# Nanobody mutations at a pterin-4-alpha-carbinolamine dehydratase interface

The nanobody covered a surface formed by two helices and the neighbouring loops of its target, a putative pterin-4-alpha-carbinolamine dehydratase. Nothing was measured in the lab, so every structure and outcome here was computed.

Target: MPQDAKLSAEEIAHALEPLPGWEVKAGKLHKEYRFPDFSRAMGFMVTSAFAIEAMNHHPEWCNVYNRVTVELISHDVGGITRRDVRLAAKLEETAQKML

Starting nanobody: EVQLQASGGGFVQPGGSLRLSCAASGYTDSFLFIGWFRQAPGKEREFVSAIFVVGTPVTYYADSVKGRFTISRDNSKNTVYLQMNSLRAEDTATYYCAPTDSPYSNRPLGGSNYWGQGTQVTVSS

This is the structural model for those sequences.
């Protein structure tokens, strides 16, 4: 039984209900975080890196000034899986501490 | 492999209450929701309630149980509960807990691998 199967559009829609601001964009989970300043944006990325390393699941993300744009996809299955949703949920927890 | 064990069933009069427990054995981070399901004799298994388990909890209920049942999870993350109030004869069923990635689906993850014996709830005068 595949534990990390590609999620259907319906499964993704339900999984995003508890994750405000997350959407599907170009086949990836997508959110742009806006922090009060550059230091908070950097703090978010550095703090998140510890959880990302522990999960061994890495985002496609970038920082411009106070913004961090995050995209999540599971390349091994060519789609969105539970791993992407779990990482999005972890990023929400970390972001709450920095906003 | 995760195994989920449902317990807490029994006999109760209409209008009564029961609290079911779903204990997880093993690591549970490989799925998004834990759900309660029920099956009456001669009927198909149906969705009852679900809780999001990988972040801030969000809860879901079948229309037939809204306002009467409450799903929750303990602080240790080991047990999910279903508090059933204002029970009716139509709630009589075997109740199961299982992991799922979709809170309204009657098809949970893992099929029989995550089901247990279930716990019998009988609501009778």
């Amino acid at each position: 039984m595949p534990q990390d199967a590609k999620l259907s559009a319906e499964e993704i829609a339900h999984a995003l209900e508890p994750l405000p601001g997350w959407e599907v964009k170009a086949g990836k989970l997508h959110k742009e975080y806006r922090f009060p300043d550059f230091s908070r944006a950097m703090g978010f990325m550095v703090t998140s890196a510890f959880a990302i390393e522990a999960m061994n699941h890495h985002p496609e993300w970038c920082n411009v000034y106070n913004r961090v744009t995050v995209e999540l996809i599971s390349h091994d299955v060519g789609g969105i899986t539970r791993r992407d949703v779990r990482l999005a949920a972890k990023l929400e927890e970390t972001a709450q501490k920095m906003l | 492999e995760v195994q989920l064990q449902a317990s807490g069933g029994g006999f109760v009069q209409p209008g009564g209450s029961l609290r079911l427990s779903c204990a997880a054995s093993g690591y549970t981070d490989s799925f998004l929701f834990i759900g309660w399901f029920r099956q009456a004799p001669g009927k198909e298994r149906e969705f009852v309630s679900a809780i999001f388990v990988v972040g801030t909890p969000v809860t879901y209920y079948a229309d037939s149980v809204k306002g009467r049942f409450t799903i929750s999870r303990d602080n240790s993350k080991n047990t999910v509960y279903l508090q059933m109030n204002s029970l009716r004869a139509e709630d009589t069923a075997t109740y199961y807990c299982a992991p799922t990635d979709s809170p309204y689906s009657n098809r949970p993850l893992g099929g029989s691998n995550y089901w247990g014996q279930g716990t019998q709830v009988t609501v009778s005068s």

Residues are numbered sequentially along each chain, not by an antibody scheme. Each candidate carried mutations in the incumbent, the best nanobody up to that point, and was compared with it.

1. The first candidate combined Ser30→Asp, Phe52→Gly and Asp101→Asn. Ser30 (CDR1) had grazed target Arg82 and Arg86, and Phe52 (CDR2) had rested on target Pro18 and Val85. Asp101 (CDR3) had touched target Leu7 and formed a salt bridge with Arg82. Predicted binding trailed the incumbent's by a wide margin, and no reliable complex emerged. Losing the aromatic ring may have hurt, but the three effects could not be separated.

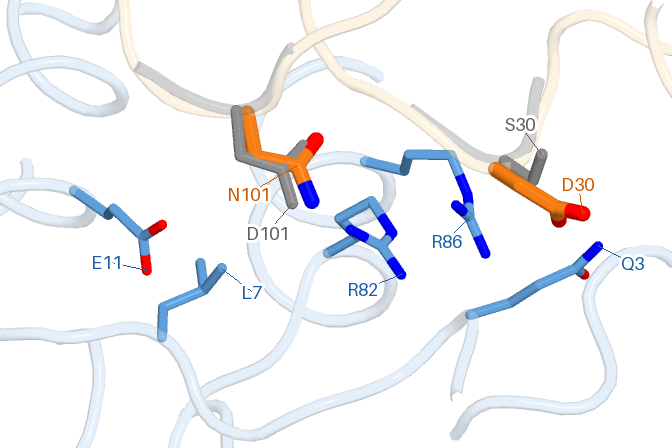
Asp101→Asn and Ser30→Asp on the incumbent's pose near target Leu7, Arg82 and Arg86, with old side chains gray, new ones orange and target residues blue. Only one of the repeated predictions is pictured each time, with dashes for its possible hydrogen bonds; the description keeps to bonds found in a majority of the models.

2. Leu32→Ile altered a CDR1 residue that lay against target Arg82 and Val85. Predicted affinity stayed about level, so the incumbent remained. Isoleucine kept both contacts, as might be expected of a similarly sized hydrocarbon. Elsewhere, binder Val54 reached target Ala89, while binder Asp101 came near the like-charged target Glu11.

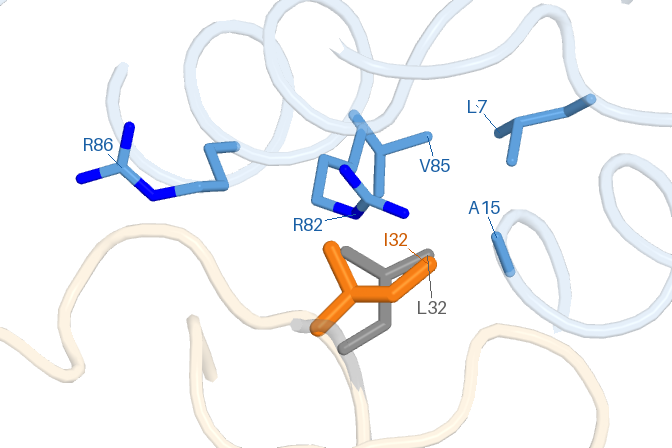
Leu32→Ile with target Arg82, Val85 and Arg86.

3. Phe33→Gly removed a CDR1 ring that only brushed target His14 and Ala15. Taken alone, it was predicted to bind far less tightly, with no dependable pose. Such light contacts did not explain the loss. The ring may have supported the binder's own loops, which glycine would leave more flexible.

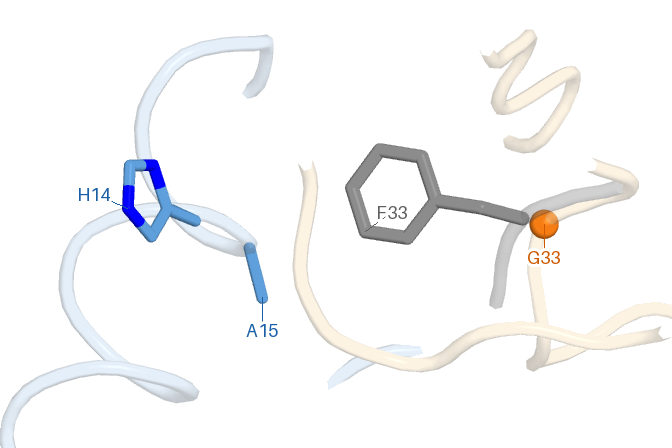
Phe33→Gly on the incumbent's pose, beside target His14 and Ala15.

4. Leu32→Tyr put an aromatic ring where leucine met target Arg82 and Val85. Carrying it, the modelled complex appeared much less stable and had no well-defined arrangement. Tyrosine was probably too bulky for the space against this helix.

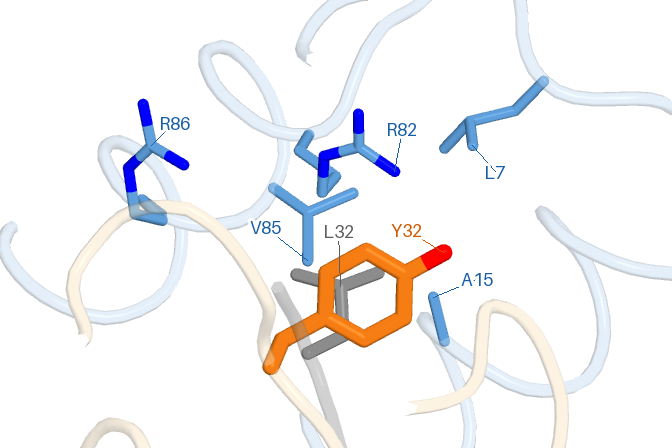
Leu32→Tyr on the incumbent's pose, beside target Arg82, Val85 and Arg86.

5. Leu32→Tyr was next combined with Asp101→His and Leu109→Glu. Leu32 and Asp101 had both contacted target Arg82, while Leu109 (CDR3) had only grazed it and target Met1. Together the mutations lowered predicted affinity sharply, leaving no trustworthy pose. Tyr32 had done as much by itself, so little could be learned about the other two.

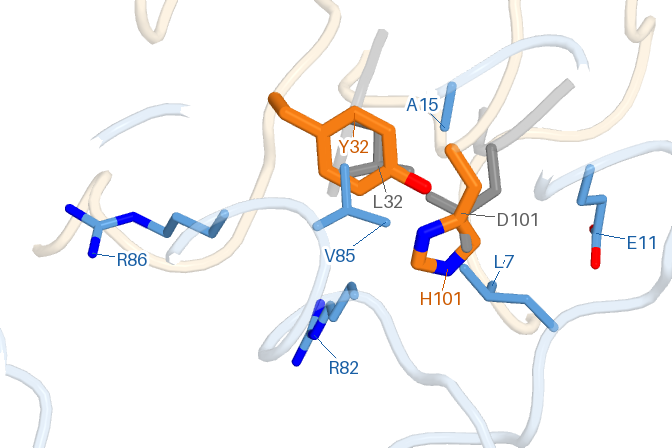
Leu32→Tyr and Asp101→His with target Leu7, Glu11, Arg82 and Val85.

6. Phe52→Leu and Asp101→Glu changed the ring on target Pro18 and Val85 and the acid paired with target Arg82. Predicted binding fell far behind the incumbent's, and the binder could not be placed with confidence. Both mutations look conservative, but leucine lacks a flat face for proline, and glutamate carries its charge farther out. Either might have been responsible.

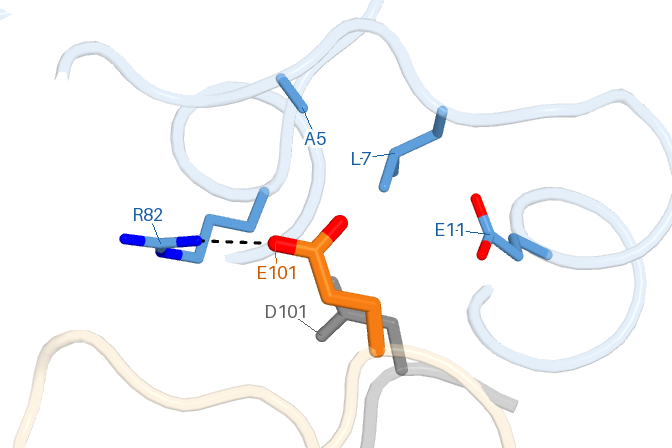
Asp101→Glu with target Leu7, Glu11 and Arg82.

7. Leu32→Asn placed a polar amide at the contact with target Arg82 and Val85. Predicted affinity sank below the incumbent's. Asn32 hydrogen-bonded to the backbone of Arg82 and touched target Arg86 but lost Val85, while binder Val54 and Ser102 picked up contacts. These gains apparently did not repay the loss of nonpolar cover on the valine.

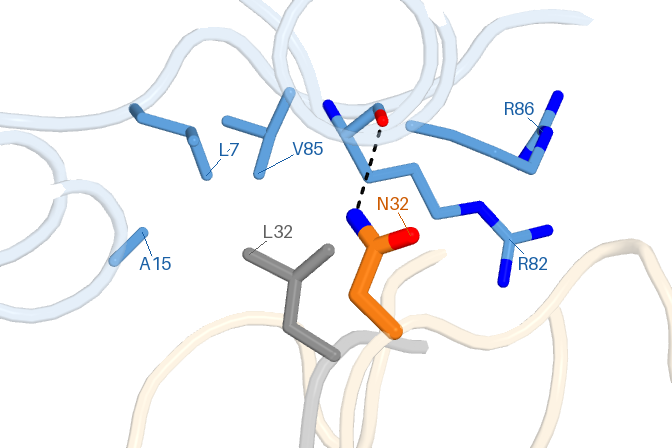
Leu32→Asn with target Arg82, Val85 and Arg86.

8. Asp101→Leu removed the acid that touched target Leu7 and bridged to target Arg82. On its own, this candidate was predicted to bind about as tightly as the incumbent, and it was not kept. Leu101 lay against target Leu7, Glu11 and Arg82, and binder Tyr114 left target Met1. Nonpolar packing seemed able to stand in for the salt bridge.

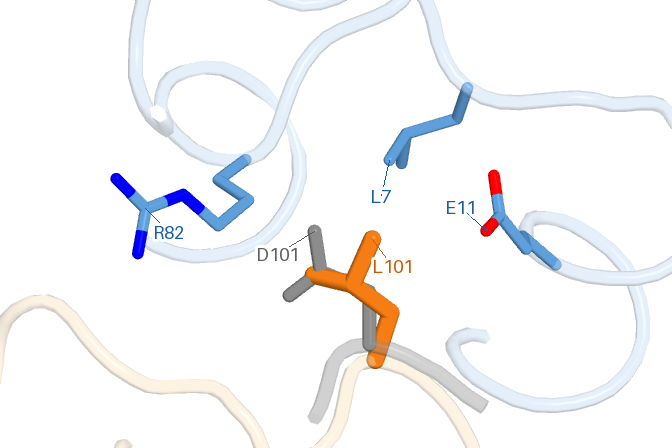
Asp101→Leu with target Leu7, Glu11 and Arg82.

9. Ser30→Asp added a charge where serine had lightly touched target Arg82 and Arg86. The modelled complex appeared as stable as the incumbent's, which stayed in place. Asp30 formed a salt bridge with Arg86, but pairing at the edge of an interface may barely offset the water each charge gives up.

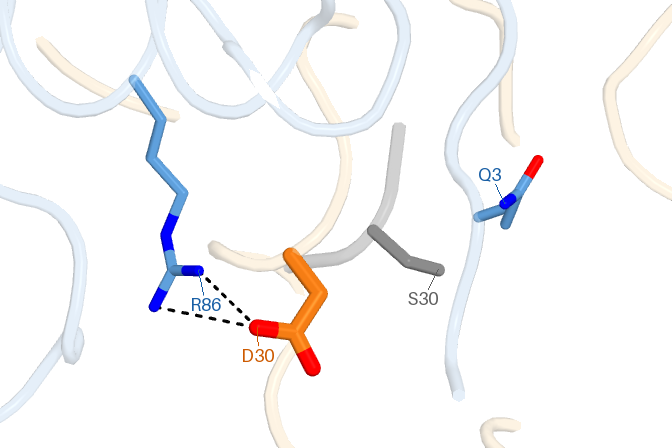
Ser30→Asp with target Gln3 and Arg86.

10. Tyr27→Asp, Leu109→Pro and Gly110→Asp came together. Tyr27 (CDR1) had made no lasting target contact. In CDR3, Leu109 and Gly110 had skimmed target Met1, and Leu109 also Arg82. The mutations raised predicted affinity, and this candidate became the incumbent. Asp110 formed a salt bridge with target Arg82 and a hydrogen bond to the backbone of target Ala5, despite lying near the like-charged Asp4. Pro109 only grazed Arg82, and Asp27 stayed clear of the target. Binder Arg107 gained a salt bridge with target Glu11, and binder Phe31 and Ser102 added packing as Tyr114 left Met1. The new polar links, perhaps with a stiffer loop, could explain the gain, though no mutation was isolated.

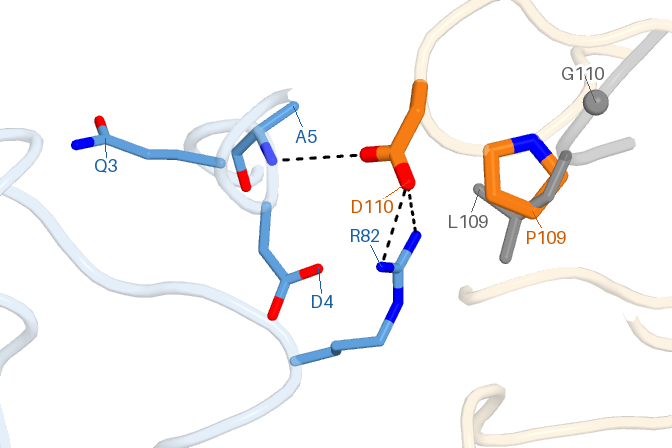
Gly110→Asp and Leu109→Pro near target Asp4, Ala5 and Arg82, with the old binder laid onto the new pose.

11. Phe52→Tyr was paired with Asp110→Leu. In the new incumbent, Phe52 touched target Pro18, Leu19 and Ala89, and Asp110 held target Ala5 and Arg82. Predicted binding trailed the incumbent's. Tyr52 kept only Pro18, Leu110 merely brushed target Gln3, and binder Phe31 left Arg82. Both sites lost contacts, so either could have contributed.

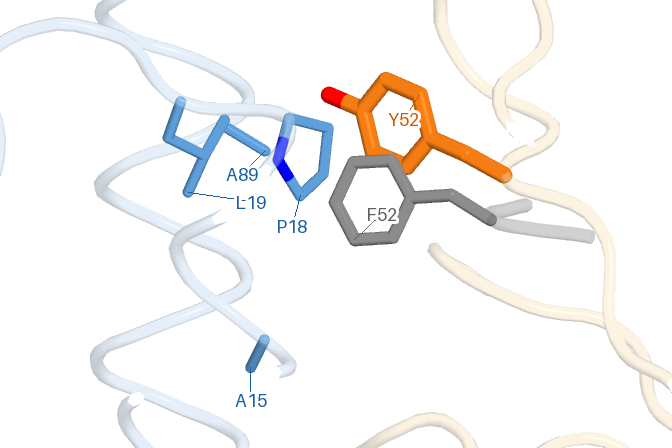
Phe52→Tyr with target Pro18, Leu19 and Ala89.

12. Phe52→Tyr was then tried by itself, adding a hydroxyl to the ring on target Pro18, Leu19 and Ala89. Predicted affinity again dropped below the incumbent's. Tyr52 retained only Pro18, and binder Phe31 and Phe33 lost packing. New polar bonds from other binder residues to target Arg86 and Glu17 did not compensate. The hydroxyl probably fitted this nonpolar patch poorly.

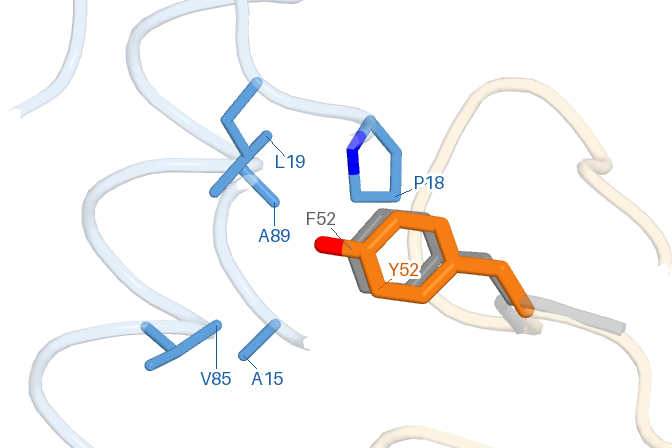
Phe52→Tyr with target Pro18, Leu19, Val85 and Ala89.

13. Tyr104→Leu and Pro109→Asn changed two CDR3 residues, the first resting on target His14 and the second grazing target Arg82. Taken together, they were predicted to make the binder hold less tightly. Leu104 scarcely reached His14, and Asn109 remained marginal. The salt bridges from binder Arg107 to target Glu11 and binder Asp110 to Arg82 both disappeared, although binder Tyr60 gained a hydrogen bond to target Glu17. The lost ring, a looser loop or both may have been the cause.

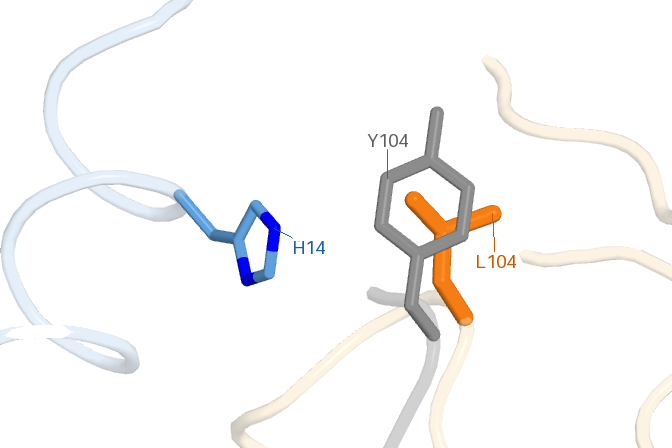
Tyr104→Leu with target His14.

14. Leu32→Ile and Asp101→Leu returned as a pair. Leu32 had lain on target Arg82 and Val85, and Asp101 had touched target Leu7 and bridged to Arg82. Carrying both, the modelled complex appeared more stable, and this candidate became the incumbent. Ile32 kept leucine's contacts, and Leu101 packed against target Leu7 and Glu11. Binder Arg107 and Pro109 gained hydrogen bonds to the backbone of target Lys6 and Ala5 respectively. Binder Val54 reached target Ala89, while Phe31 left Arg82. Each mutation had been neutral in the starting design. With Asp110 now pairing with Arg82, a nonpolar residue at 101 may have become more useful, or the two mutations may have cooperated.

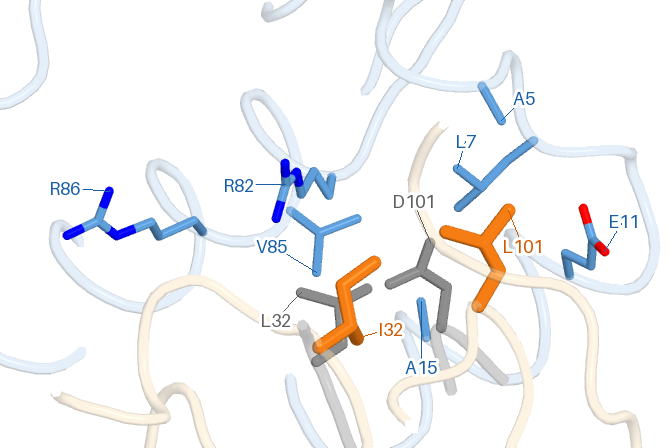
Asp101→Leu and Leu32→Ile with target Leu7, Glu11, Arg82 and Val85.

15. Phe33→Tyr added a hydroxyl to a CDR1 ring that by now rested on target Ala15. It raised predicted affinity and was carried forward. Tyr33 hydrogen-bonded to the backbone of target His14, and binder Ile32 reached target Leu7, though Leu101 left target Glu11. The mutation probably helped by keeping the ring's bulk while giving the hydroxyl a ready partner.

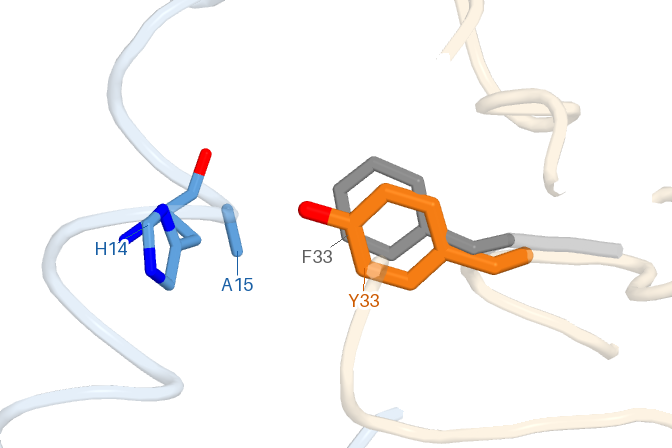
Phe33→Tyr with target His14 and Ala15.

16. Phe31→Gln, Ser102→Glu and Pro103→Ile were made together. Phe31 (CDR1) had lightly touched target Arg82. In CDR3, Ser102 had grazed target Glu11, and Pro103 had sat against target His14. Predicted binding fell far short of the incumbent's, with no credible pose. Repulsion between Glu102 and Glu11 or the loss of proline's rigidity could have contributed, but neither was tested separately.

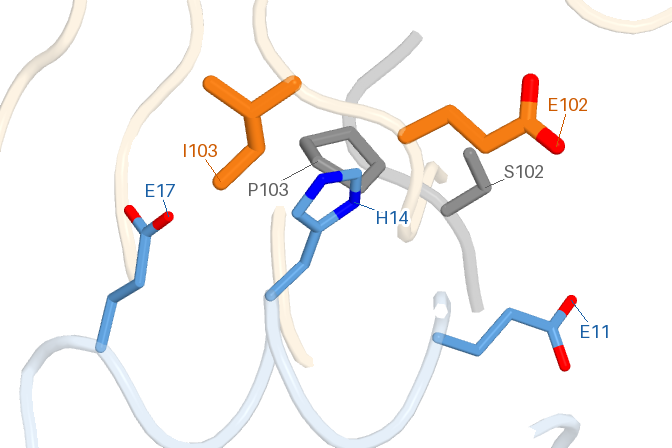
Pro103→Ile and Ser102→Glu with target Glu11, His14 and Glu17.

Candidate 15 was the best overall, with a confidently modelled interface and far better predicted binding than the start. It carried Tyr27→Asp, Leu32→Ile, Phe33→Tyr, Asp101→Leu, Leu109→Pro and Gly110→Asp.

Final nanobody: EVQLQASGGGFVQPGGSLRLSCAASGDTDSFIYIGWFRQAPGKEREFVSAIFVVGTPVTYYADSVKGRFTISRDNSKNTVYLQMNSLRAEDTATYYCAPTLSPYSNRPPDGSNYWGQGTQVTVSS

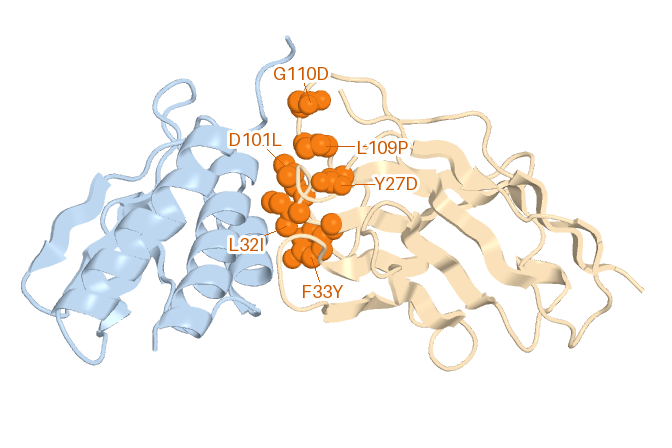
The whole final complex, with the target pale blue, the binder pale orange and side chains that differ from the start as orange spheres.

The predictions favored close nonpolar packing bordered by polar links. At binder position 32 they favored a medium aliphatic side chain against target Val85 and Arg82, and at 52 a phenylalanine on target Pro18 and Leu19. Around target His14, they favored Tyr33 bonding to the backbone, with binder Pro103 and Tyr104 retained, although those two were never changed alone. The best design also set Leu101 against target Leu7, Pro109 against the backbone of target Ala5, and Arg107 and Asp110 opposite target Glu11 and Arg82 respectively. The evidence for these came from combined mutations and modelled contacts.

The predictions argued against tyrosine or asparagine at binder position 32, glycine at 33 and tyrosine at 52, and every candidate that replaced Phe52 fared worse. An extra salt bridge to target Arg86 brought no predicted benefit by itself.